The target is a septal ring lytic transglycosylase of the RlpA family, from Hyphomicrobiales. The site addressed here combines short stretches of strand with several loops, and the binder is a 91-residue minibinder that meets it mainly with its own strands and one helix. Every structure and binding outcome described here comes from computation, and nothing has been measured.

Target sequence: MIKASFYESGHRTASGEAFDPNGFTAASRTLPFGARLHLKNPKTGQSVTVRVNDRGPFVRGRSLDLARGAAAALGMIGRGVATLEVARLD

Starting binder sequence: SRMKKVAKKIEEELKKVKDKLEKDFPGIYLSFISVQVDDGEIAADVLLIKNNEPKSPEVLIISEEQLKDWKSLLKKFIKKIRKAAKEAKNQ

Structure prediction before any mutation:
């Protein structure tokens, strides 16, 4: 279980890609760019797959920041923060 | 809530900072801005990038008792972001 938030403001991600707020991407301090993660919100039962293309978050206790599109698909926009199940894919 | 209202205003101001910073410091930008309310606090989180490399994370935490001072705290935070951009330019 990890704590995640989301963002919709950016220009280029830390990997150099154009940021797409409607995309299915994530920021992580530690995972390599291109890592794929399966995320499930146990409160909504919704799941997505995201690709790491950015760095952060830097707030203590948060492990991922999601592009808004992924957060919307997980049903977490209203709260802004969610505790998610995470599984790294190959 | 009033924390969520202030958080939205902080995000709006940081978006302006992002745009101005990119104009003032070509090649330096904020890769993201995240402003969320959790556990009775506002957390603003940004990352400064130069030449596609992360340079300076900056975090602002505003507790409930600090909320009345949010404009002053944000002004100091913006100054920190701009100082970090200036230092990154000189590297």
């Amino acid at each position: 279980m990890i704590k995640a938030s989301f963002y919709e403001s950016g220009h280029r991600t830390a990997s150099g890609e154009a940021f797409d707020p409607n995309g299915f991407t994530a920021a992580s301090r530690t995972l390599p760019f291109g890592a794929r993660l399966h995320l499930k919100n146990p409160k909504t039962g919704q799941s997505v797959t995201v690709r790491v293309n950015d760095r952060g978050p830097f707030v203590r206790g948060r492990s991922l920041d999601l592009a808004r599109g992924a957060a919307a698909a997980l049903g977490m926009i209203g709260r802004g923060v969610a505790t998610l199940e995470v599984a790294r894919l190959d | 809530s009033r924390m969520k209202k202030v958080a939205k205003k902080i995000e709006e101001e940081l978006k302006k900072v992002k745009d101005k910073l990119e104009k003032d410091f070509p090649g330096i930008y904020l890769s993201f801005i995240s402003v969320q309310v959790d556990d009775g606090e506002i957390a603003a989180d940004v990352l400064l990038i130069k030449n596609n490399e992360p340079k300076s994370p900056e975090v602002l935490i505003i507790s409930e008792e600090q909320l009345k001072d949010w404009k002053s705290l944000l002004k100091k935070f913006i100054k920190k972001i701009r100082k970090a951009a200036k230092e990154a330019k000189n590297q």

The main landmarks on the target are a strand carrying K3, F6 and Y7, a loop running onward from E8, a second loop spanning D54 to V59, and the acidic strand residue D65. Each design applies mutations to the running best binder, which at first is the starting sequence.

## Design 1: F32R

Binder F32, on the first strand, rests against target Y7, G56 and F58. When F32R is introduced, the predicted complex is far tighter, and this becomes the running best. The arginine still touches Y7, hydrogen-bonds to the target's R55 backbone and forms a salt bridge with D65, which also gains a hydrogen bond from binder S34. The likely benefit is a charged partner for D65, something phenylalanine cannot supply.

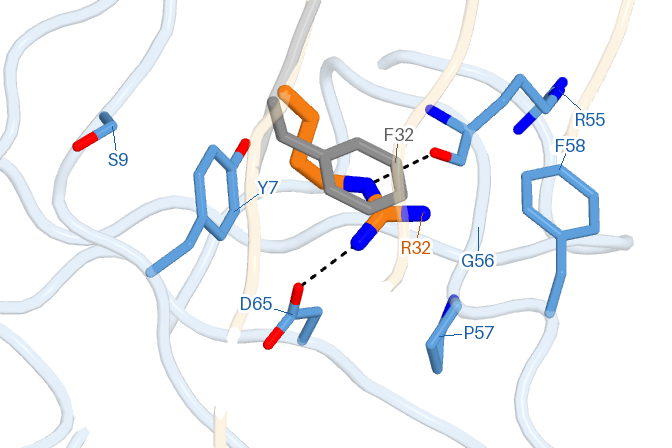
F32R near target Y7, R55 and D65, with the old side chain gray, the new one orange and target residues blue. These views use one predicted model apiece and draw its polar contacts as dashes; a bond that most other predictions lack is treated as absent in the text.

## Design 2: R32S, I33S and D38L

Binder R32 pairs with target D65, I33 shares a backbone hydrogen bond with target S9, and D38 pairs with target K3. The R32S, I33S, D38L variant is predicted to bind far worse. It has no reliable placement on the target, so new contacts cannot be read. Removing both salt bridges is a plausible cause, though the mutations cannot be judged separately.

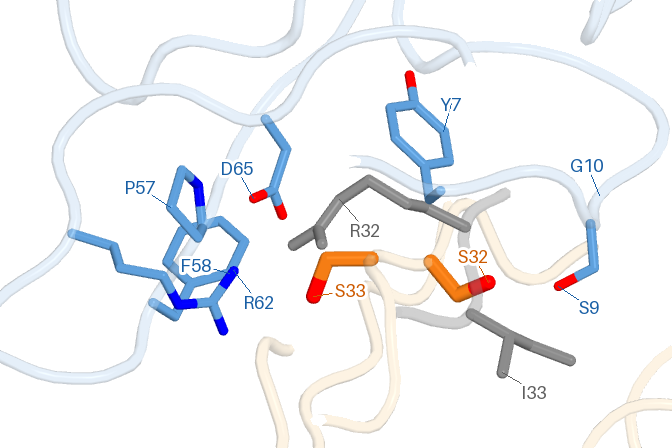
R32S and I33S beside target Y7, S9 and D65.

## Design 3: L30I, D45Q and L47Y

Binder L30 only grazes target H11. On the second strand, D45 hydrogen-bonds to the target's F58 backbone, and L47 lies against target R55 and F58. Predicted affinity after L30I, D45Q and L47Y is greatly reduced, and no trustworthy arrangement emerges. Tyrosine may crowd the target loop, or glutamine may replace aspartate poorly.

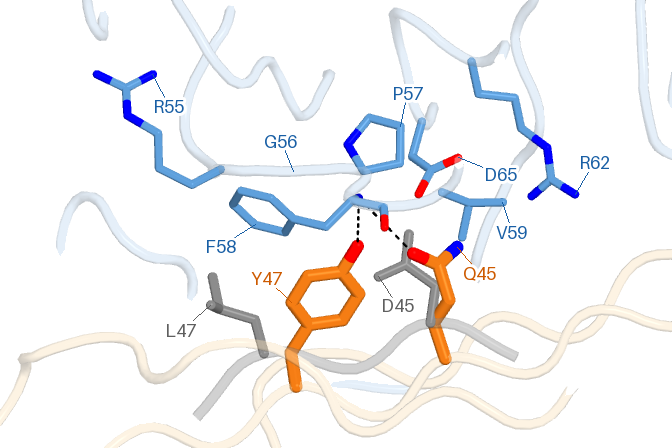
D45Q and L47Y beside target R55, P57, F58 and V59.

## Design 4: S34Y

Binder S34 hydrogen-bonds to the target's F6 backbone and to D65. For S34Y, the computed verdict on binding is strongly unfavorable. The binder can no longer be placed with confidence, and here a single mutation is responsible. Both residues have a hydroxyl, but tyrosine carries it beyond a large ring that probably cannot fit where serine sits.

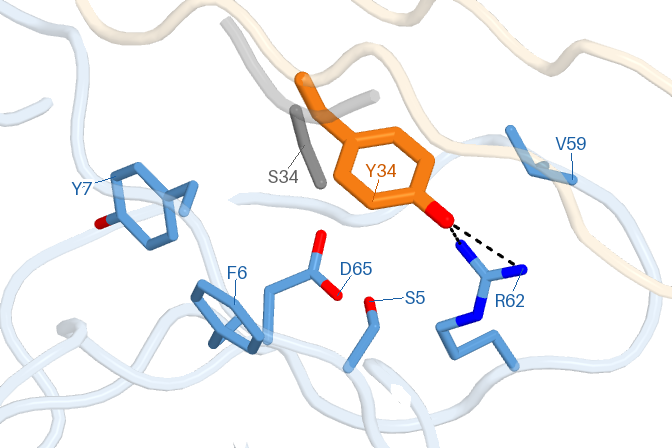
S34Y beside target F6, Y7 and D65.

## Design 5: L30A and V46R

Binder L30 and V46, both in strands, make only glancing contact with target H11 and F58, respectively. With L30A and V46R introduced, the modelled complex is far weaker. A30 remains peripheral, R46 finds no steady partner, and binder E11 loses a hydrogen bond to target S9. These small shifts hardly explain the loss; the original hydrophobic residues may instead support the binder's own fold.

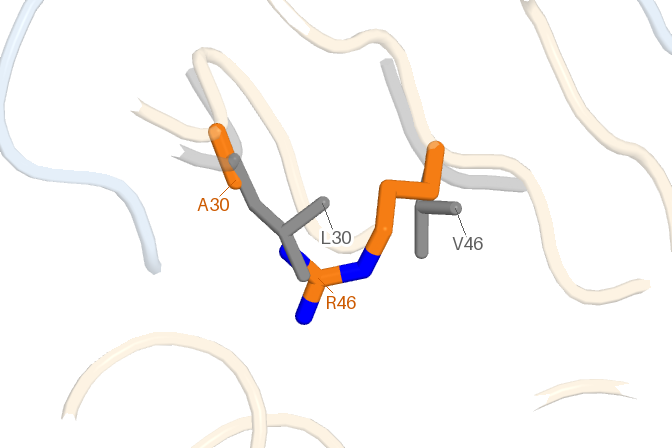
L30A and V46R, with no target residue near enough to be drawn.

## Design 6: R32I and D45I

Binder R32 engages target D65 and the R55 backbone, while D45 engages the F58 backbone. The variant with R32I and D45I is expected to bind far worse, and its position on the target is uncertain. Isoleucine generally suits strands, but its side chain forms neither hydrogen bonds nor salt bridges, which probably matters more here.

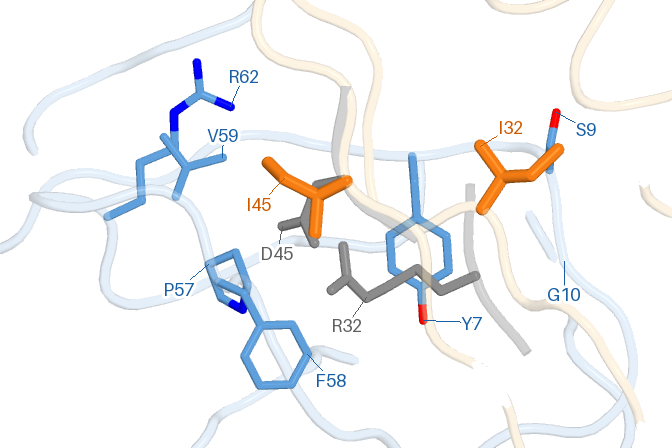
R32I and D45I, laid onto the earlier design's pose, near target Y7, P57 and F58.

## Design 7: D38E and L47V

Binder D38 pairs with target K3 and touches V81, while L47 contacts target R55 and F58. Predicted affinity after D38E and L47V is essentially unchanged, so neither is kept. The longer E38 adds a salt bridge to target R62, while the shorter V47 keeps only F58. The gain and loss may cancel, or both may be minor.

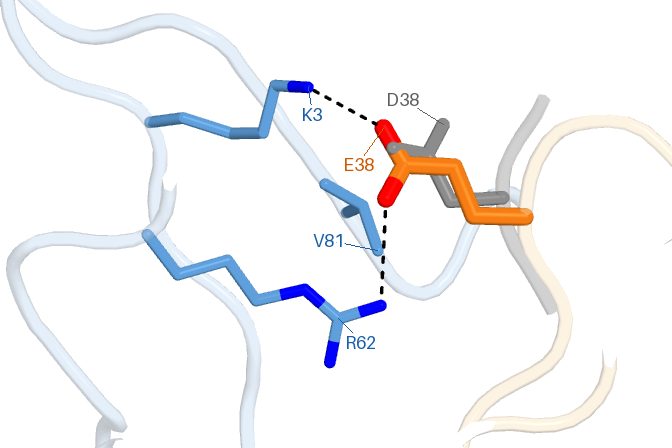
D38E beside target K3, R62 and V81.

## Design 8: A43G and D45E

Binder A43 touches target V59, and D45 lies along target P57 to V59. Looking at A43G with D45E, the predicted verdict is unfavorable. E45 adds a hydrogen bond to the V59 backbone, but G43 scarcely reaches the target. Glycine may loosen the strand, or the longer glutamate may be more costly to hold in place. An extra hydrogen bond does not guarantee a gain.

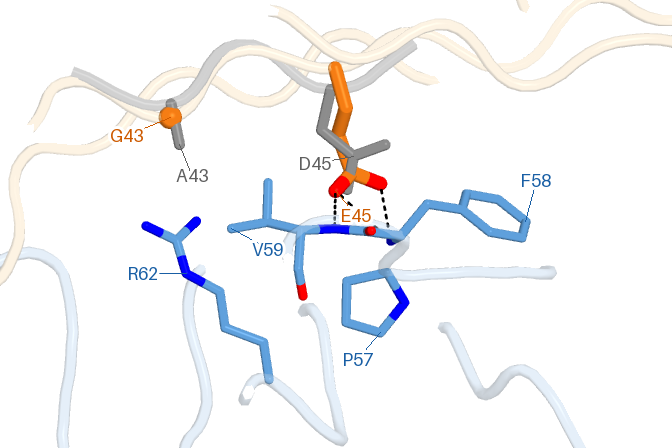
A43G and D45E beside target P57, F58, V59 and R62.

## Design 9: S31A

Binder S31 sits against target T13. When S31A is introduced, the predicted complex is about as tight as before, and serine stays in the running best. Alanine keeps the T13 contact and shows a backbone hydrogen bond with target H11, suggesting that the hydroxyl is dispensable.

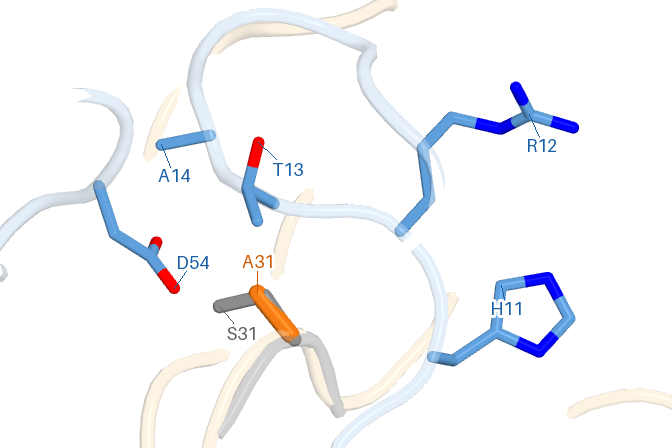
S31A beside target H11, T13 and D54.

## Design 10: E11K and P57K

Binder E11, on the first helix, hydrogen-bonds to target S9 but lies near the similarly charged E8. Binder P57, in a loop, touches target F58. The E11K, P57K variant is predicted to bind better, and both mutations join F32R in the running best. K11 forms a salt bridge with E8, K57 still touches F58, and binder E22 gains a hydrogen bond to target H11. Turning repulsion into attraction is an appealing explanation, although neither mutation is tested alone.

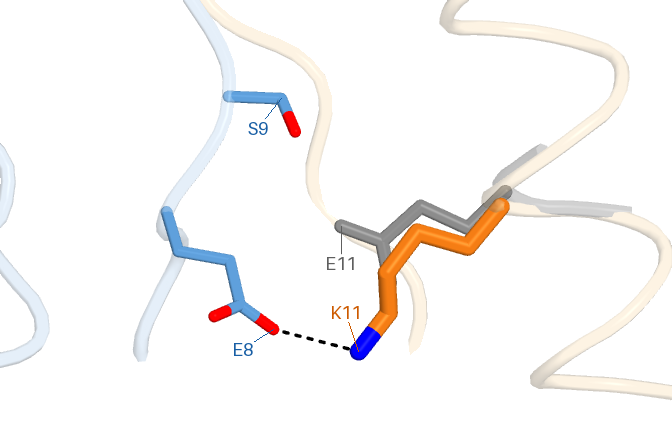
E11K beside target E8 and S9.

## Design 11: R32K, I33H and Q36N

Binder R32 bonds to target D65 and the R55 backbone, I33 pairs with target S9, and Q36 contacts target F6 and G80. Computed affinity after R32K, I33H and Q36N is sharply reduced. K32 keeps the salt bridge but loses the R55 bond, and H33 keeps the S9 pairing. N36 still bonds to the F6 backbone but trades its packing for contacts with target S5 and R62, while binder S34 loses its F6 bond. This strand seems to depend on exact side-chain reach and shape as well as charge.

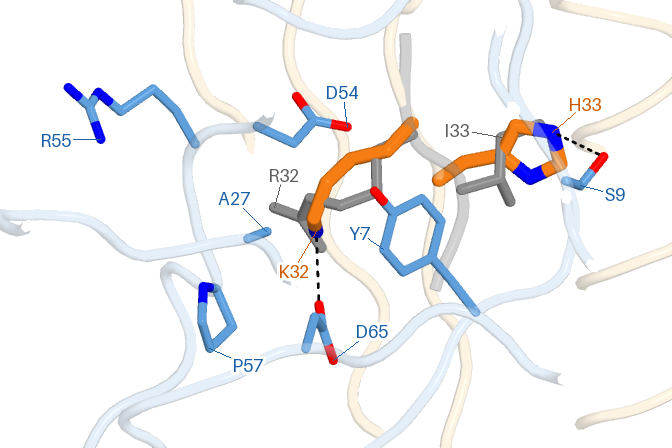
R32K and I33H beside target Y7, S9, R55 and D65.

## Design 12: E22F, Y29N and V59A

Binder E22 hydrogen-bonds to target H11, Y29 lies against target H11 and R12, and binder V59 touches target F58. For E22F, Y29N and V59A together, the modelled verdict is strongly unfavorable. F22 and N29 both touch H11, but the hydrogen bond and the R12 contact disappear, and A59 hardly reaches F58. Thinner packing against both target loops may be responsible.

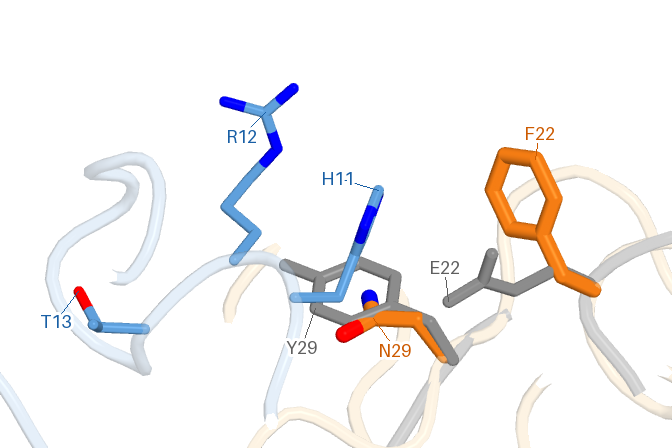
Y29N and E22F beside target H11, R12 and T13.

## Design 13: Y29N

This design isolates the mutation of binder Y29, whose ring contacts target H11 and R12. When Y29N is introduced alone, the predicted complex is weaker. Asparagine again misses R12, and binder S31 loses a backbone hydrogen bond with H11, so the ring probably helps seat this loop. The drop is smaller than in design 12, implying that E22F, V59A or both add to the loss there.

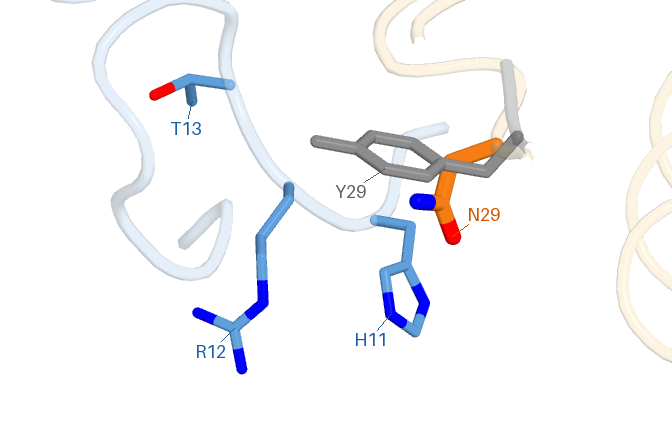
Y29N beside target H11, R12 and T13.

## Design 14: A43H

Binder A43 rests its methyl group on target V59. The A43H variant is predicted to bind about as well and is not carried forward. Histidine keeps that contact and hydrogen-bonds to target R62, which also pairs with binder D38. There appears to be room here, but the new polar contacts may only repay the cost of displacing water.

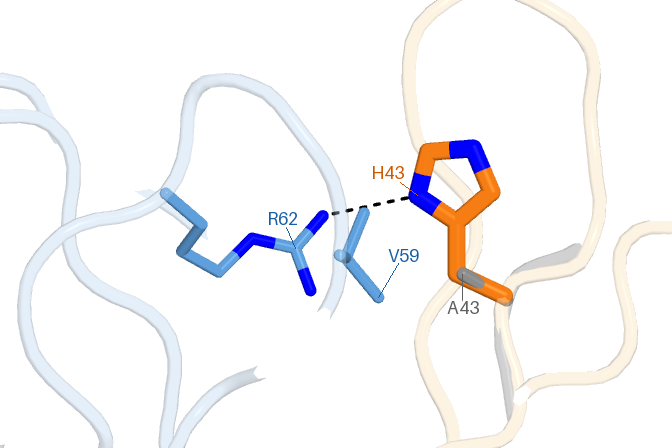
A43H beside target V59 and R62.

## Design 15: E22K and D45F

Binder E22 hydrogen-bonds to target H11. Binder D45 bonds to the target's F58 backbone, though it sits near the negative D65. Expected affinity after E22K and D45F is greatly reduced, with no dependable bound structure. As in designs 3 and 6, losing the carboxylate at position 45 may outweigh any relief of repulsion, but other mutations accompany it each time.

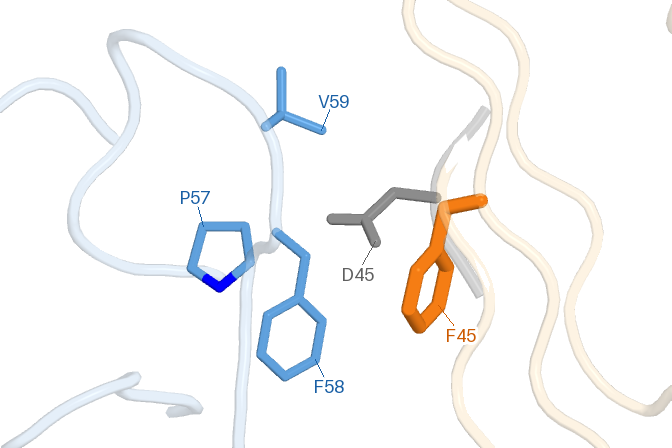
D45F beside target P57, F58 and V59.

## Design 16: E22F, L47T and N52K

Binder E22 bonds to target H11, L47 lies against target R55 and F58, and the loop residue N52 brushes target A14 and G16. Looking at E22F, L47T and N52K, the predicted verdict is favorable, and all three enter the running best. T47 retains leucine's partners and adds a hydrogen bond to the R55 backbone. F22 rests on H11, K52 reaches target S15, and binder Y29 gains a bond to the target's T13 backbone. The added hydrogen bonds and packing may both help, but no single mutation can be credited.

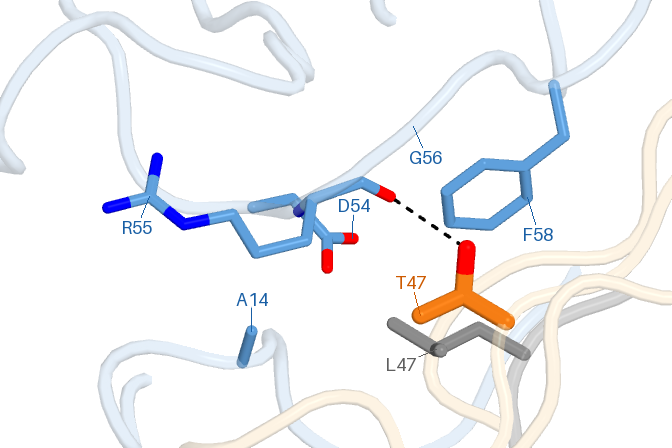
L47T beside target D54, R55 and F58.

## The resulting binder

Design 16 is the best overall, and is predicted to bind far better than the start. It carries E11K, E22F, F32R, L47T, N52K and P57K.

Final binder sequence: SRMKKVAKKIKEELKKVKDKLFKDFPGIYLSRISVQVDDGEIAADVTLIKNKEPKSKEVLIISEEQLKDWKSLLKKFIKKIRKAAKEAKNQ

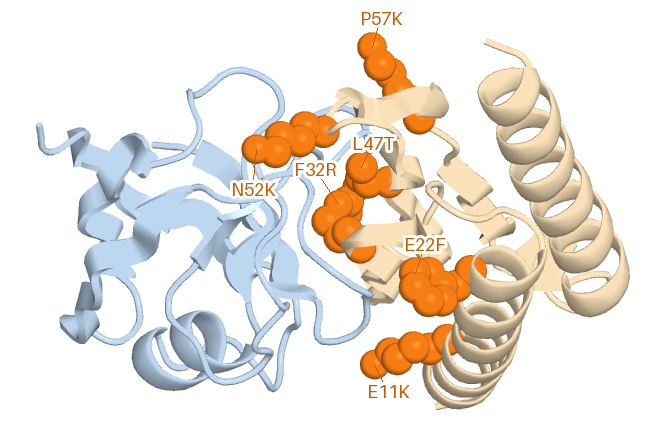
The whole final complex, with the target pale blue, the binder pale orange and side chains that differ from the start as orange spheres.

## What this target wants

The predictions favor a first binder strand that pairs its backbone with target S9 and H11 and presents well-fitted polar side chains. The clearest preference is arginine at binder position 32, reaching both target D65 and the R55 backbone. Single mutations also support a small serine at 34 and a tyrosine at 29, against target H11 and R12.

With less certainty, because the evidence comes from combined mutations, the predictions favor lysine at binder position 11 opposite target E8, glutamine at 36, an acid at 38 facing target K3, and aspartate at 45 for the target's F58 backbone. Threonine at 47 and phenylalanine at 22 belong to the best combination, while positions 31 and 43 tolerate some change.

The predictions disfavor bulk at binder position 34, loss of the ring at 29, and combinations that remove the charge at 32 or 45 or replace the hydrophobic strand residues L30, V46 and V59. Added contacts with target R62 bring no clear predicted gain.